# Designing a nanobody against a Sphingomonas STAS/SEC14 domain-containing protein

Target, a STAS/SEC14 domain-containing protein from Sphingomonas: MRIEDPSFTVWIDDRHIIHIHAQGTWSAEIADRYWRAFGPFLEESRRHFGFAKVLVDRRGAPVMPPALIQAMREGILTHYRQNDWLALVVDSSPLKSQARQNYPLEHLEAFLSYDAALAWLTNA

Starting nanobody (numbered sequentially, like the target): EVKLVESGGGLVQPGGSLRLSCAASGSISGFEYMGWYRQTPGKQRDLVADIDDRGIPDYGDSVKGRFTISRDNTKNTVYLQMNSLKPEDTAVYYCYGLSFSNEEYWGQGTQVTVSS

In silico complex, binder last:
Amino acid sequence: MRIEDPSFTVWIDDRHIIHIHAQGTWSAEIADRYWRAFGPFLEESRRHFGFAKVLVDRRGAPVMPPALIQAMREGILTHYRQNDWLALVVDSSPLKSQARQNYPLEHLEAFLSYDAALAWLTNA
Amino acid sequence: EVKLVESGGGLVQPGGSLRLSCAASGSISGFEYMGWYRQTPGKQRDLVADIDDRGIPDYGDSVKGRFTISRDNTKNTVYLQMNSLKPEDTAVYYCYGLSFSNEEYWGQGTQVTVSS
């Protein structure tokens, strides 16, 4: 399964881990398209593990304005379950800390390395 | 005042091993992240590895499988075990700490040289 949108790419690998690359500045419309596209991937990953494994690559993405951060937080709380695993890949350690504060999931972690994030999800 | 003090750098032959240590001195409640960056002349500092307060590591791609990071939260100390060293690992290695108050701390750096 793979979706390519001008603002995001979502695909699932052979290990049933969901990969997301987000790009550009998002509007509310883009976020709404994203969450609608994301549902089938969550179901597929959960079929294999009983929970979802998700890697979101945010490296090089622009700073989100506060309203978008809040909308994304609400989307995460709506669509993720507390036993799902979410790895975020970001550009700096302060951004890792910000991600841990903004997204209150039990199994959320942030990384500077894509491969470290993938290893963490693989061992989940 | 909080200071990060590195030790364990030096000269080693290719294929050899080194262990870096970094301890925080001064009054601090702890670090959300501790780790290591490295820099060669004329280049930006690159992540070598860091580790959060729960023990979850983050490794740079070029050191994965060869280096192991660990920390002792009771001593505010981070360790880097470097195995299978290559000439490309030659750099100044900087200890890094991020406090729970989002304050960044850097050590003065220690030279690691991998050479025949």

All structures and binding effects described here were predicted by computation, not measured.

## Round 1: glutamate 32 to asparagine

This CDR1 variant was predicted to associate more readily than the starting design and became the current lead. The binder's Glu32 had hydrogen-bonded to target Ser97 and formed a salt bridge with Arg100, whereas Asn32 only grazed Ser97 and Gln101. The benefit may have arisen elsewhere: binder Tyr33 gained a hydrogen bond to Arg100, and Tyr37 one to the target's Ser93 backbone.

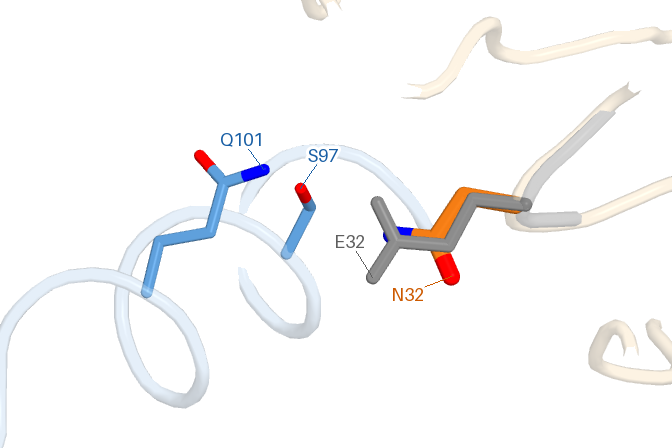
Glutamate 32 to asparagine near target Ser97 and Gln101, with the old side chain gray, the new one orange and target residues blue. In every panel, a dashed line is a polar contact in that particular model; the text goes by what most predictions agree on, which may be fewer bonds.

## Round 2: tyrosine 33 to asparagine

With this CDR1 substitution, the modelled binder held the target far less firmly. Tyr33 had rested against target Ser93, Lys96 and Ser97 while hydrogen-bonding to Arg100. With Asn33, no reliable binding arrangement emerged, suggesting that a small amide could not replace the broad phenolic side chain.

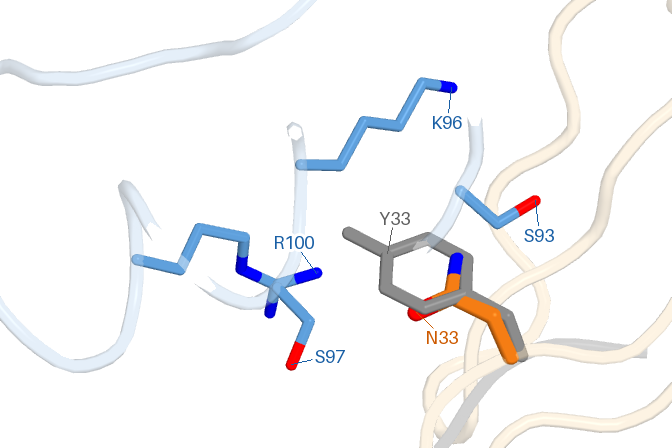
Tyrosine 33 to asparagine, overlaid on the earlier pose, with target Ser93, Lys96, Ser97 and Arg100.

## Round 3: arginine 54 to lysine

With lysine at this CDR2 position, predicted binding was reduced. The binder's Arg54 had sat near the like-charged target Arg100, and Lys54 made no lasting contact. Escaping a repulsion would normally help, so the contacts did not explain the loss.

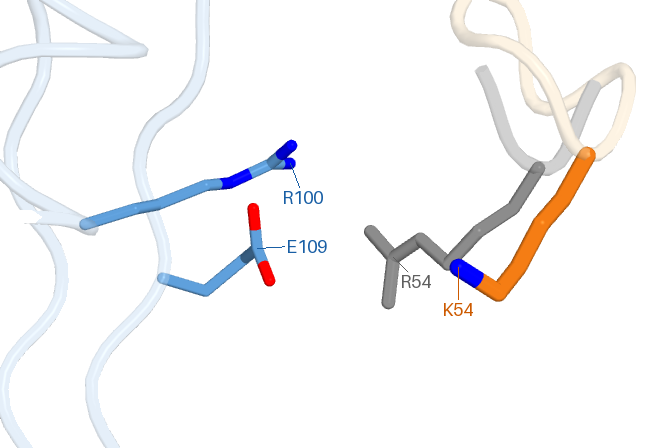
Arginine 54 to lysine, with target Arg100 and Glu109.

## Round 4: arginine 54 to glycine and leucine 98 to phenylalanine

With both substitutions in place, computed binding fell sharply. Gly54 had no stable target contact. In CDR3, Leu98 had covered target Ser93 and Pro94, while the bulkier Phe98 lay against Pro94 and Ser97. Binder Tyr37 also lost its hydrogen bonding to Ser93. Neither substitution could be blamed individually.

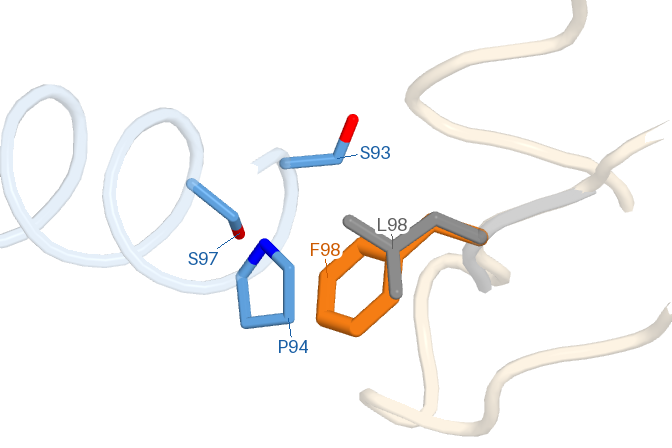
Leucine 98 to phenylalanine, with the old binder overlaid on the new pose, near target Ser93, Pro94 and Ser97.

## Round 5: aspartate 52 to asparagine

The predicted result was a gain in binding, and this CDR2 variant became the current lead, retaining Asn32. Asp52 had formed a salt bridge with target Arg100; Asn52 instead hydrogen-bonded to Glu109, and binder Ile56 settled against Glu109 and Phe111. A neutral residue may suit this spot better because the target presents an acid as well as a base.

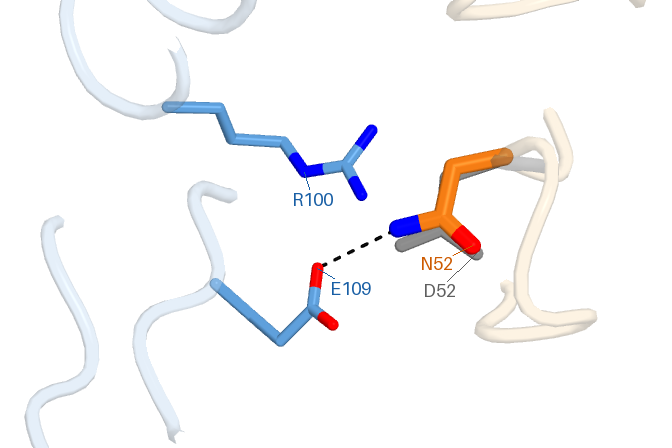
Aspartate 52 to asparagine, with the old binder overlaid on the new pose, near target Arg100 and Glu109.

## Round 6: isoleucine 56 to asparagine

This CDR2 substitution was predicted to lower affinity. Ile56 had nestled against target Glu109, Phe111 and Trp120, while Asn56 offered only a hydrogen bond to Glu109. That bond apparently could not compensate for losing a well-fitted hydrophobic contact with the aromatic rings.

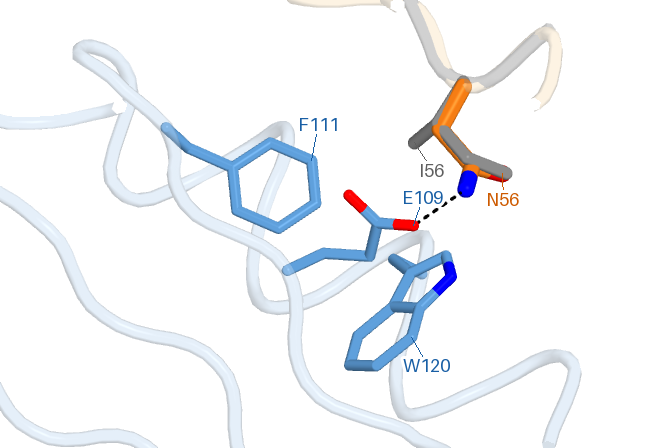
Isoleucine 56 to asparagine, with target Glu109, Phe111 and Trp120.

## Round 7: arginine 54 to histidine

The variant was expected to associate about as readily as the current lead, which was kept. In that lead, Arg54 formed a salt bridge with target Glu109 and hydrogen-bonded to the Leu108 backbone, but remained near Arg100. His54 hydrogen-bonded to both Arg100 and Glu109, plausibly trading charge attraction for relief from repulsion.

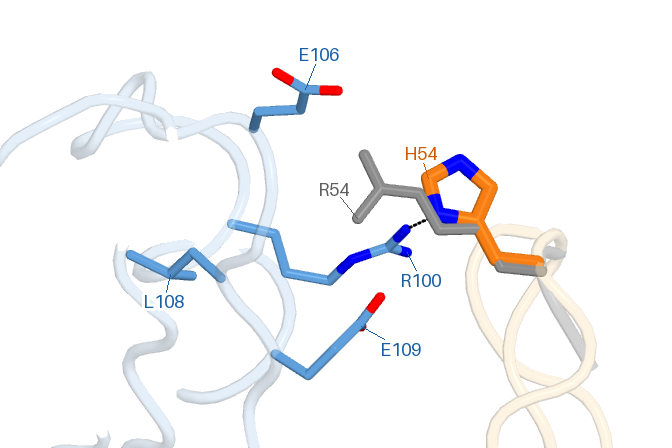
Arginine 54 to histidine, with target Arg100, Glu106, Leu108 and Glu109.

## Round 8: aspartate 50 to tyrosine

With this CDR2 substitution, the binder was predicted to hold the target much less firmly. Asp50 had formed a salt bridge with target Lys96, and the Tyr50 variant could not be placed with confidence. Lost charge, added bulk or both may have been responsible.

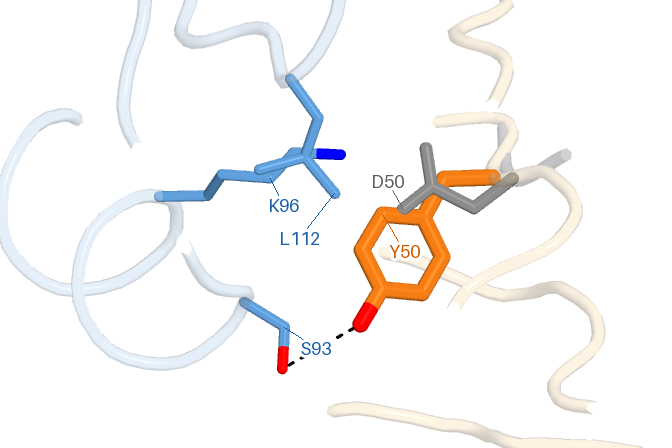
Aspartate 50 to tyrosine, with target Ser93, Lys96 and Leu112.

## Round 9: isoleucine 56 to leucine

With leucine substituted, modelled binding was greatly reduced. Leu56 touched the same target residues as Ile56 (Glu109, Phe111 and Trp120), although binder Tyr33 lost contact with Arg100 and Leu98 with Ser97. These shifts hardly explained so large a loss. Isoleucine's branch near the backbone may matter, since hydrophobicity alone did not suffice.

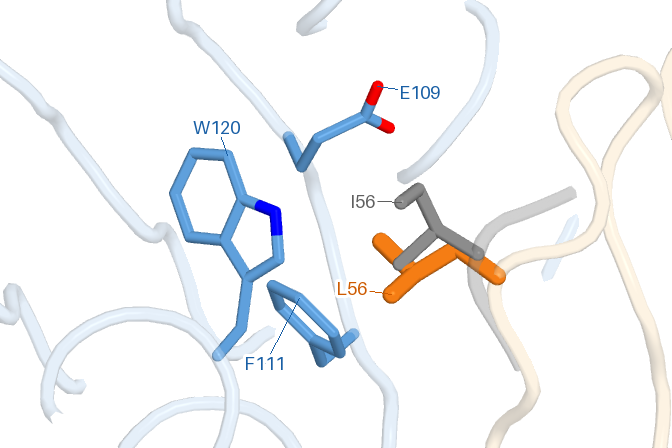
Isoleucine 56 to leucine, with target Glu109, Phe111 and Trp120.

## Round 10: tyrosine 33 to phenylalanine

With Phe33 in place, predicted binding fell. The ring still lay against target Lys96 and Ser97 but no longer reached Arg100, and binder Leu98 lost touch with Ser97. Tyrosine's hydroxyl therefore seemed useful, even though it made no hydrogen bond to the target in the current lead.

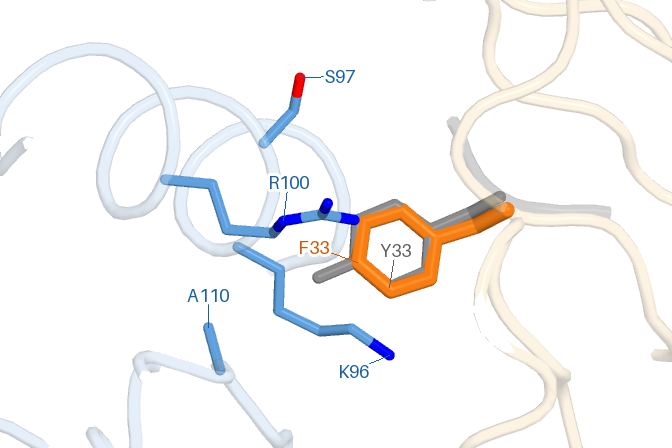
Tyrosine 33 to phenylalanine, with target Lys96, Ser97, Arg100 and Ala110.

## Round 11: asparagine 52 to glycine

Computed binding was about level with the current lead, so Asn52 stayed. Gly52 gave up the hydrogen bond to target Glu109, but binder Tyr33 formed one instead. Asparagine's own bond thus looked dispensable, suggesting that round 5 had benefited mainly from removing a negative charge.

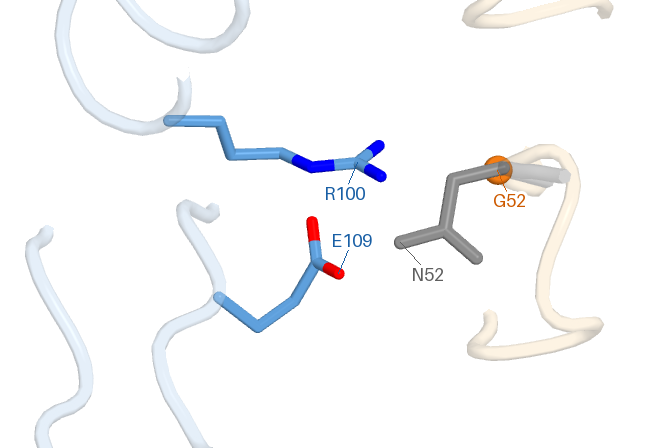
Asparagine 52 to glycine, with target Arg100 and Glu109.

## Round 12: aspartate 58 to arginine and tyrosine 59 to asparagine

This CDR2 pair was predicted to lower affinity severely. Asp58 had formed a salt bridge with target Lys96, leaned against Phe111 and Leu112, and hydrogen-bonded to the backbone of Leu112 and Ser113. The binder now adopted a different pose, with Arg58 pairing with target Asp91. Tyr59 had only brushed the target, and Asn59 made no persistent contact. Charge reversal was the likelier cause, though it was not tested alone.

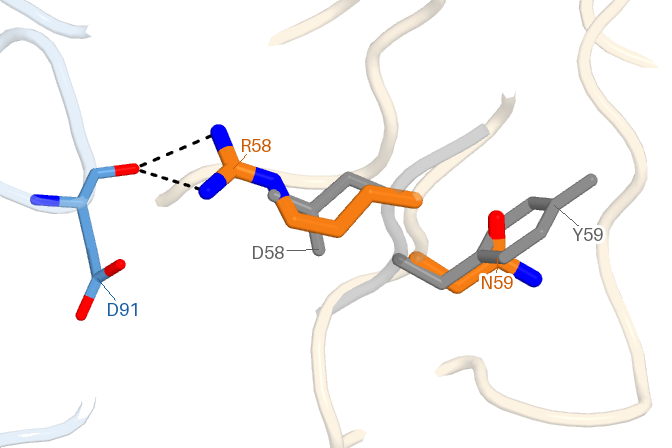
Aspartate 58 to arginine and tyrosine 59 to asparagine, with the old binder overlaid on the new pose, near target Asp91.

## Round 13: asparagine 32 to tryptophan and aspartate 50 to tryptophan

The variant was predicted to associate far less readily than the current lead. There, Asn32 hydrogen-bonded to target Ser97 and Arg100, and Asp50 paired with Lys96. With large rings replacing both, no dependable pose was found. This echoed round 8, although Trp32 may also have contributed.

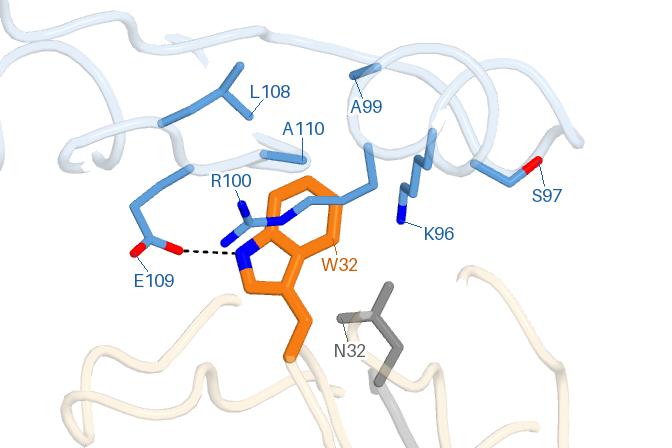
Asparagine 32 to tryptophan, with target Lys96, Ser97, Arg100 and neighbouring residues.

## Round 14: tyrosine 33 to serine

With Ser33, the modelled binder held the target less firmly. Tyrosine's contacts with target Lys96, Ser97 and Arg100 disappeared, as did the hydrogen bonds from binder Asn32. Together with round 10, this suggested that the position needed both ring and hydroxyl. The contacts did not reveal why serine cost less than asparagine had in an earlier lead.

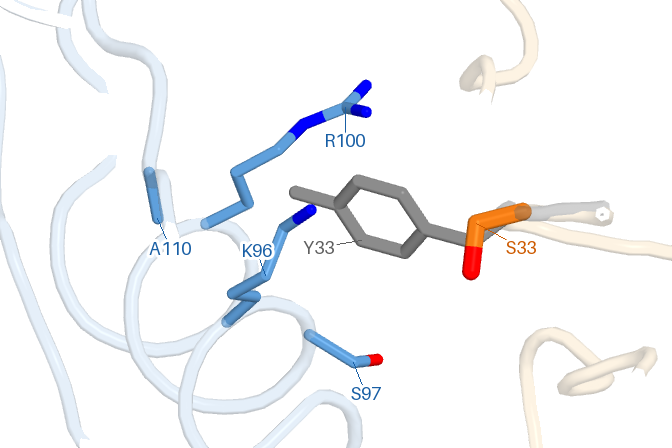
Tyrosine 33 to serine, with target Lys96, Ser97, Arg100 and Ala110.

## Round 15: isoleucine 56 to lysine and asparagine 102 to threonine

With both applied, predicted binding was strongly reduced. Lys56 made a salt bridge with target Glu109 but abandoned Phe111 and Trp120. In CDR3, Asn102 had hydrogen-bonded to target Ser97 and Gln101, which Thr102 merely skimmed. Either change could have hurt, though the loss matched the earlier sensitivity of position 56.

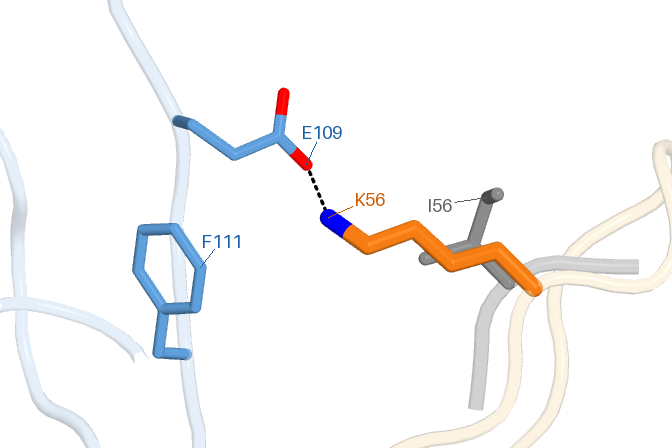
Isoleucine 56 to lysine, with the old binder overlaid on the new pose, near target Glu109 and Phe111.

## Round 16: asparagine 32 to glutamate and aspartate 50 to glutamate

With this pair in place, predicted binding rose, and the variant became the current lead. Glu32 kept a hydrogen bond to target Ser97 and restored the salt bridge with Arg100. The longer Glu50 preserved the pairing with Lys96 and added a hydrogen bond to Ser93. Round 1 had favored Asn32, so either Glu50 drove the gain or the preference at position 32 depended on its surroundings.

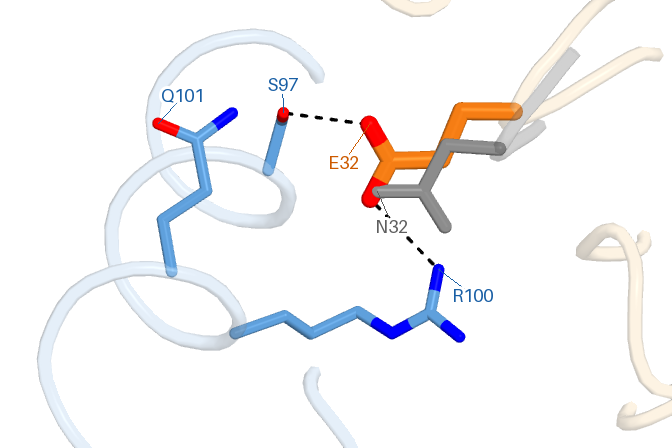
Asparagine 32 to glutamate, with target Ser97, Arg100 and Gln101.

## The final design

The round 16 design was the best overall, with a confidently modelled interface and far better predicted binding than the start. Because position 32 had reverted, only aspartate 50 to glutamate and aspartate 52 to asparagine remained.

Final sequence: EVKLVESGGGLVQPGGSLRLSCAASGSISGFEYMGWYRQTPGKQRDLVAEINDRGIPDYGDSVKGRFTISRDNTKNTVYLQMNSLKPEDTAVYYCYGLSFSNEEYWGQGTQVTVSS

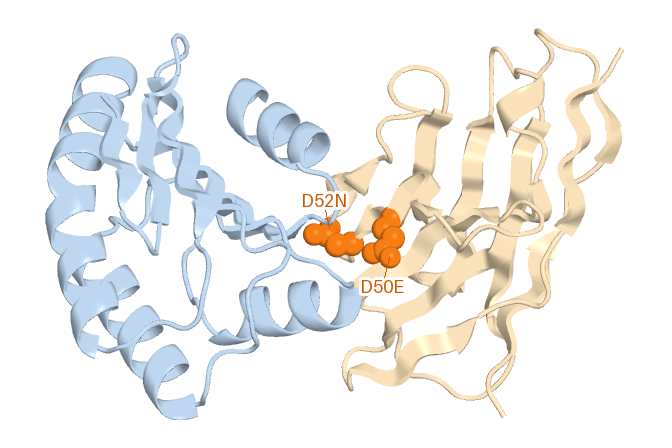
The final complex, with the target pale blue, the binder pale orange and side chains differing from the start as orange spheres.

## What this target wants from a binder

The predictions favored acids facing the target's basic helix residues: binder Glu50 and Asp58 at Lys96, and Glu32 and the untested Asp53 at Arg100. Position 32 also accepted asparagine. Near target Glu109, they favored a neutral residue at binder position 52, with arginine or histidine at 54.

Shape appeared equally important. The models preferred binder Tyr33 against target Lys96 and Ser97, and Ile56 against Phe111 and Trp120, where even close relatives fared worse. Binder Leu98 covered target Ser93 and Pro94, and Asn102 bonded to Ser97, though neither was varied alone.

The predictions argued against replacing Tyr33 or Ile56, placing an aromatic ring at position 50 or lysine at 54, and probably against reversing the charge at 58.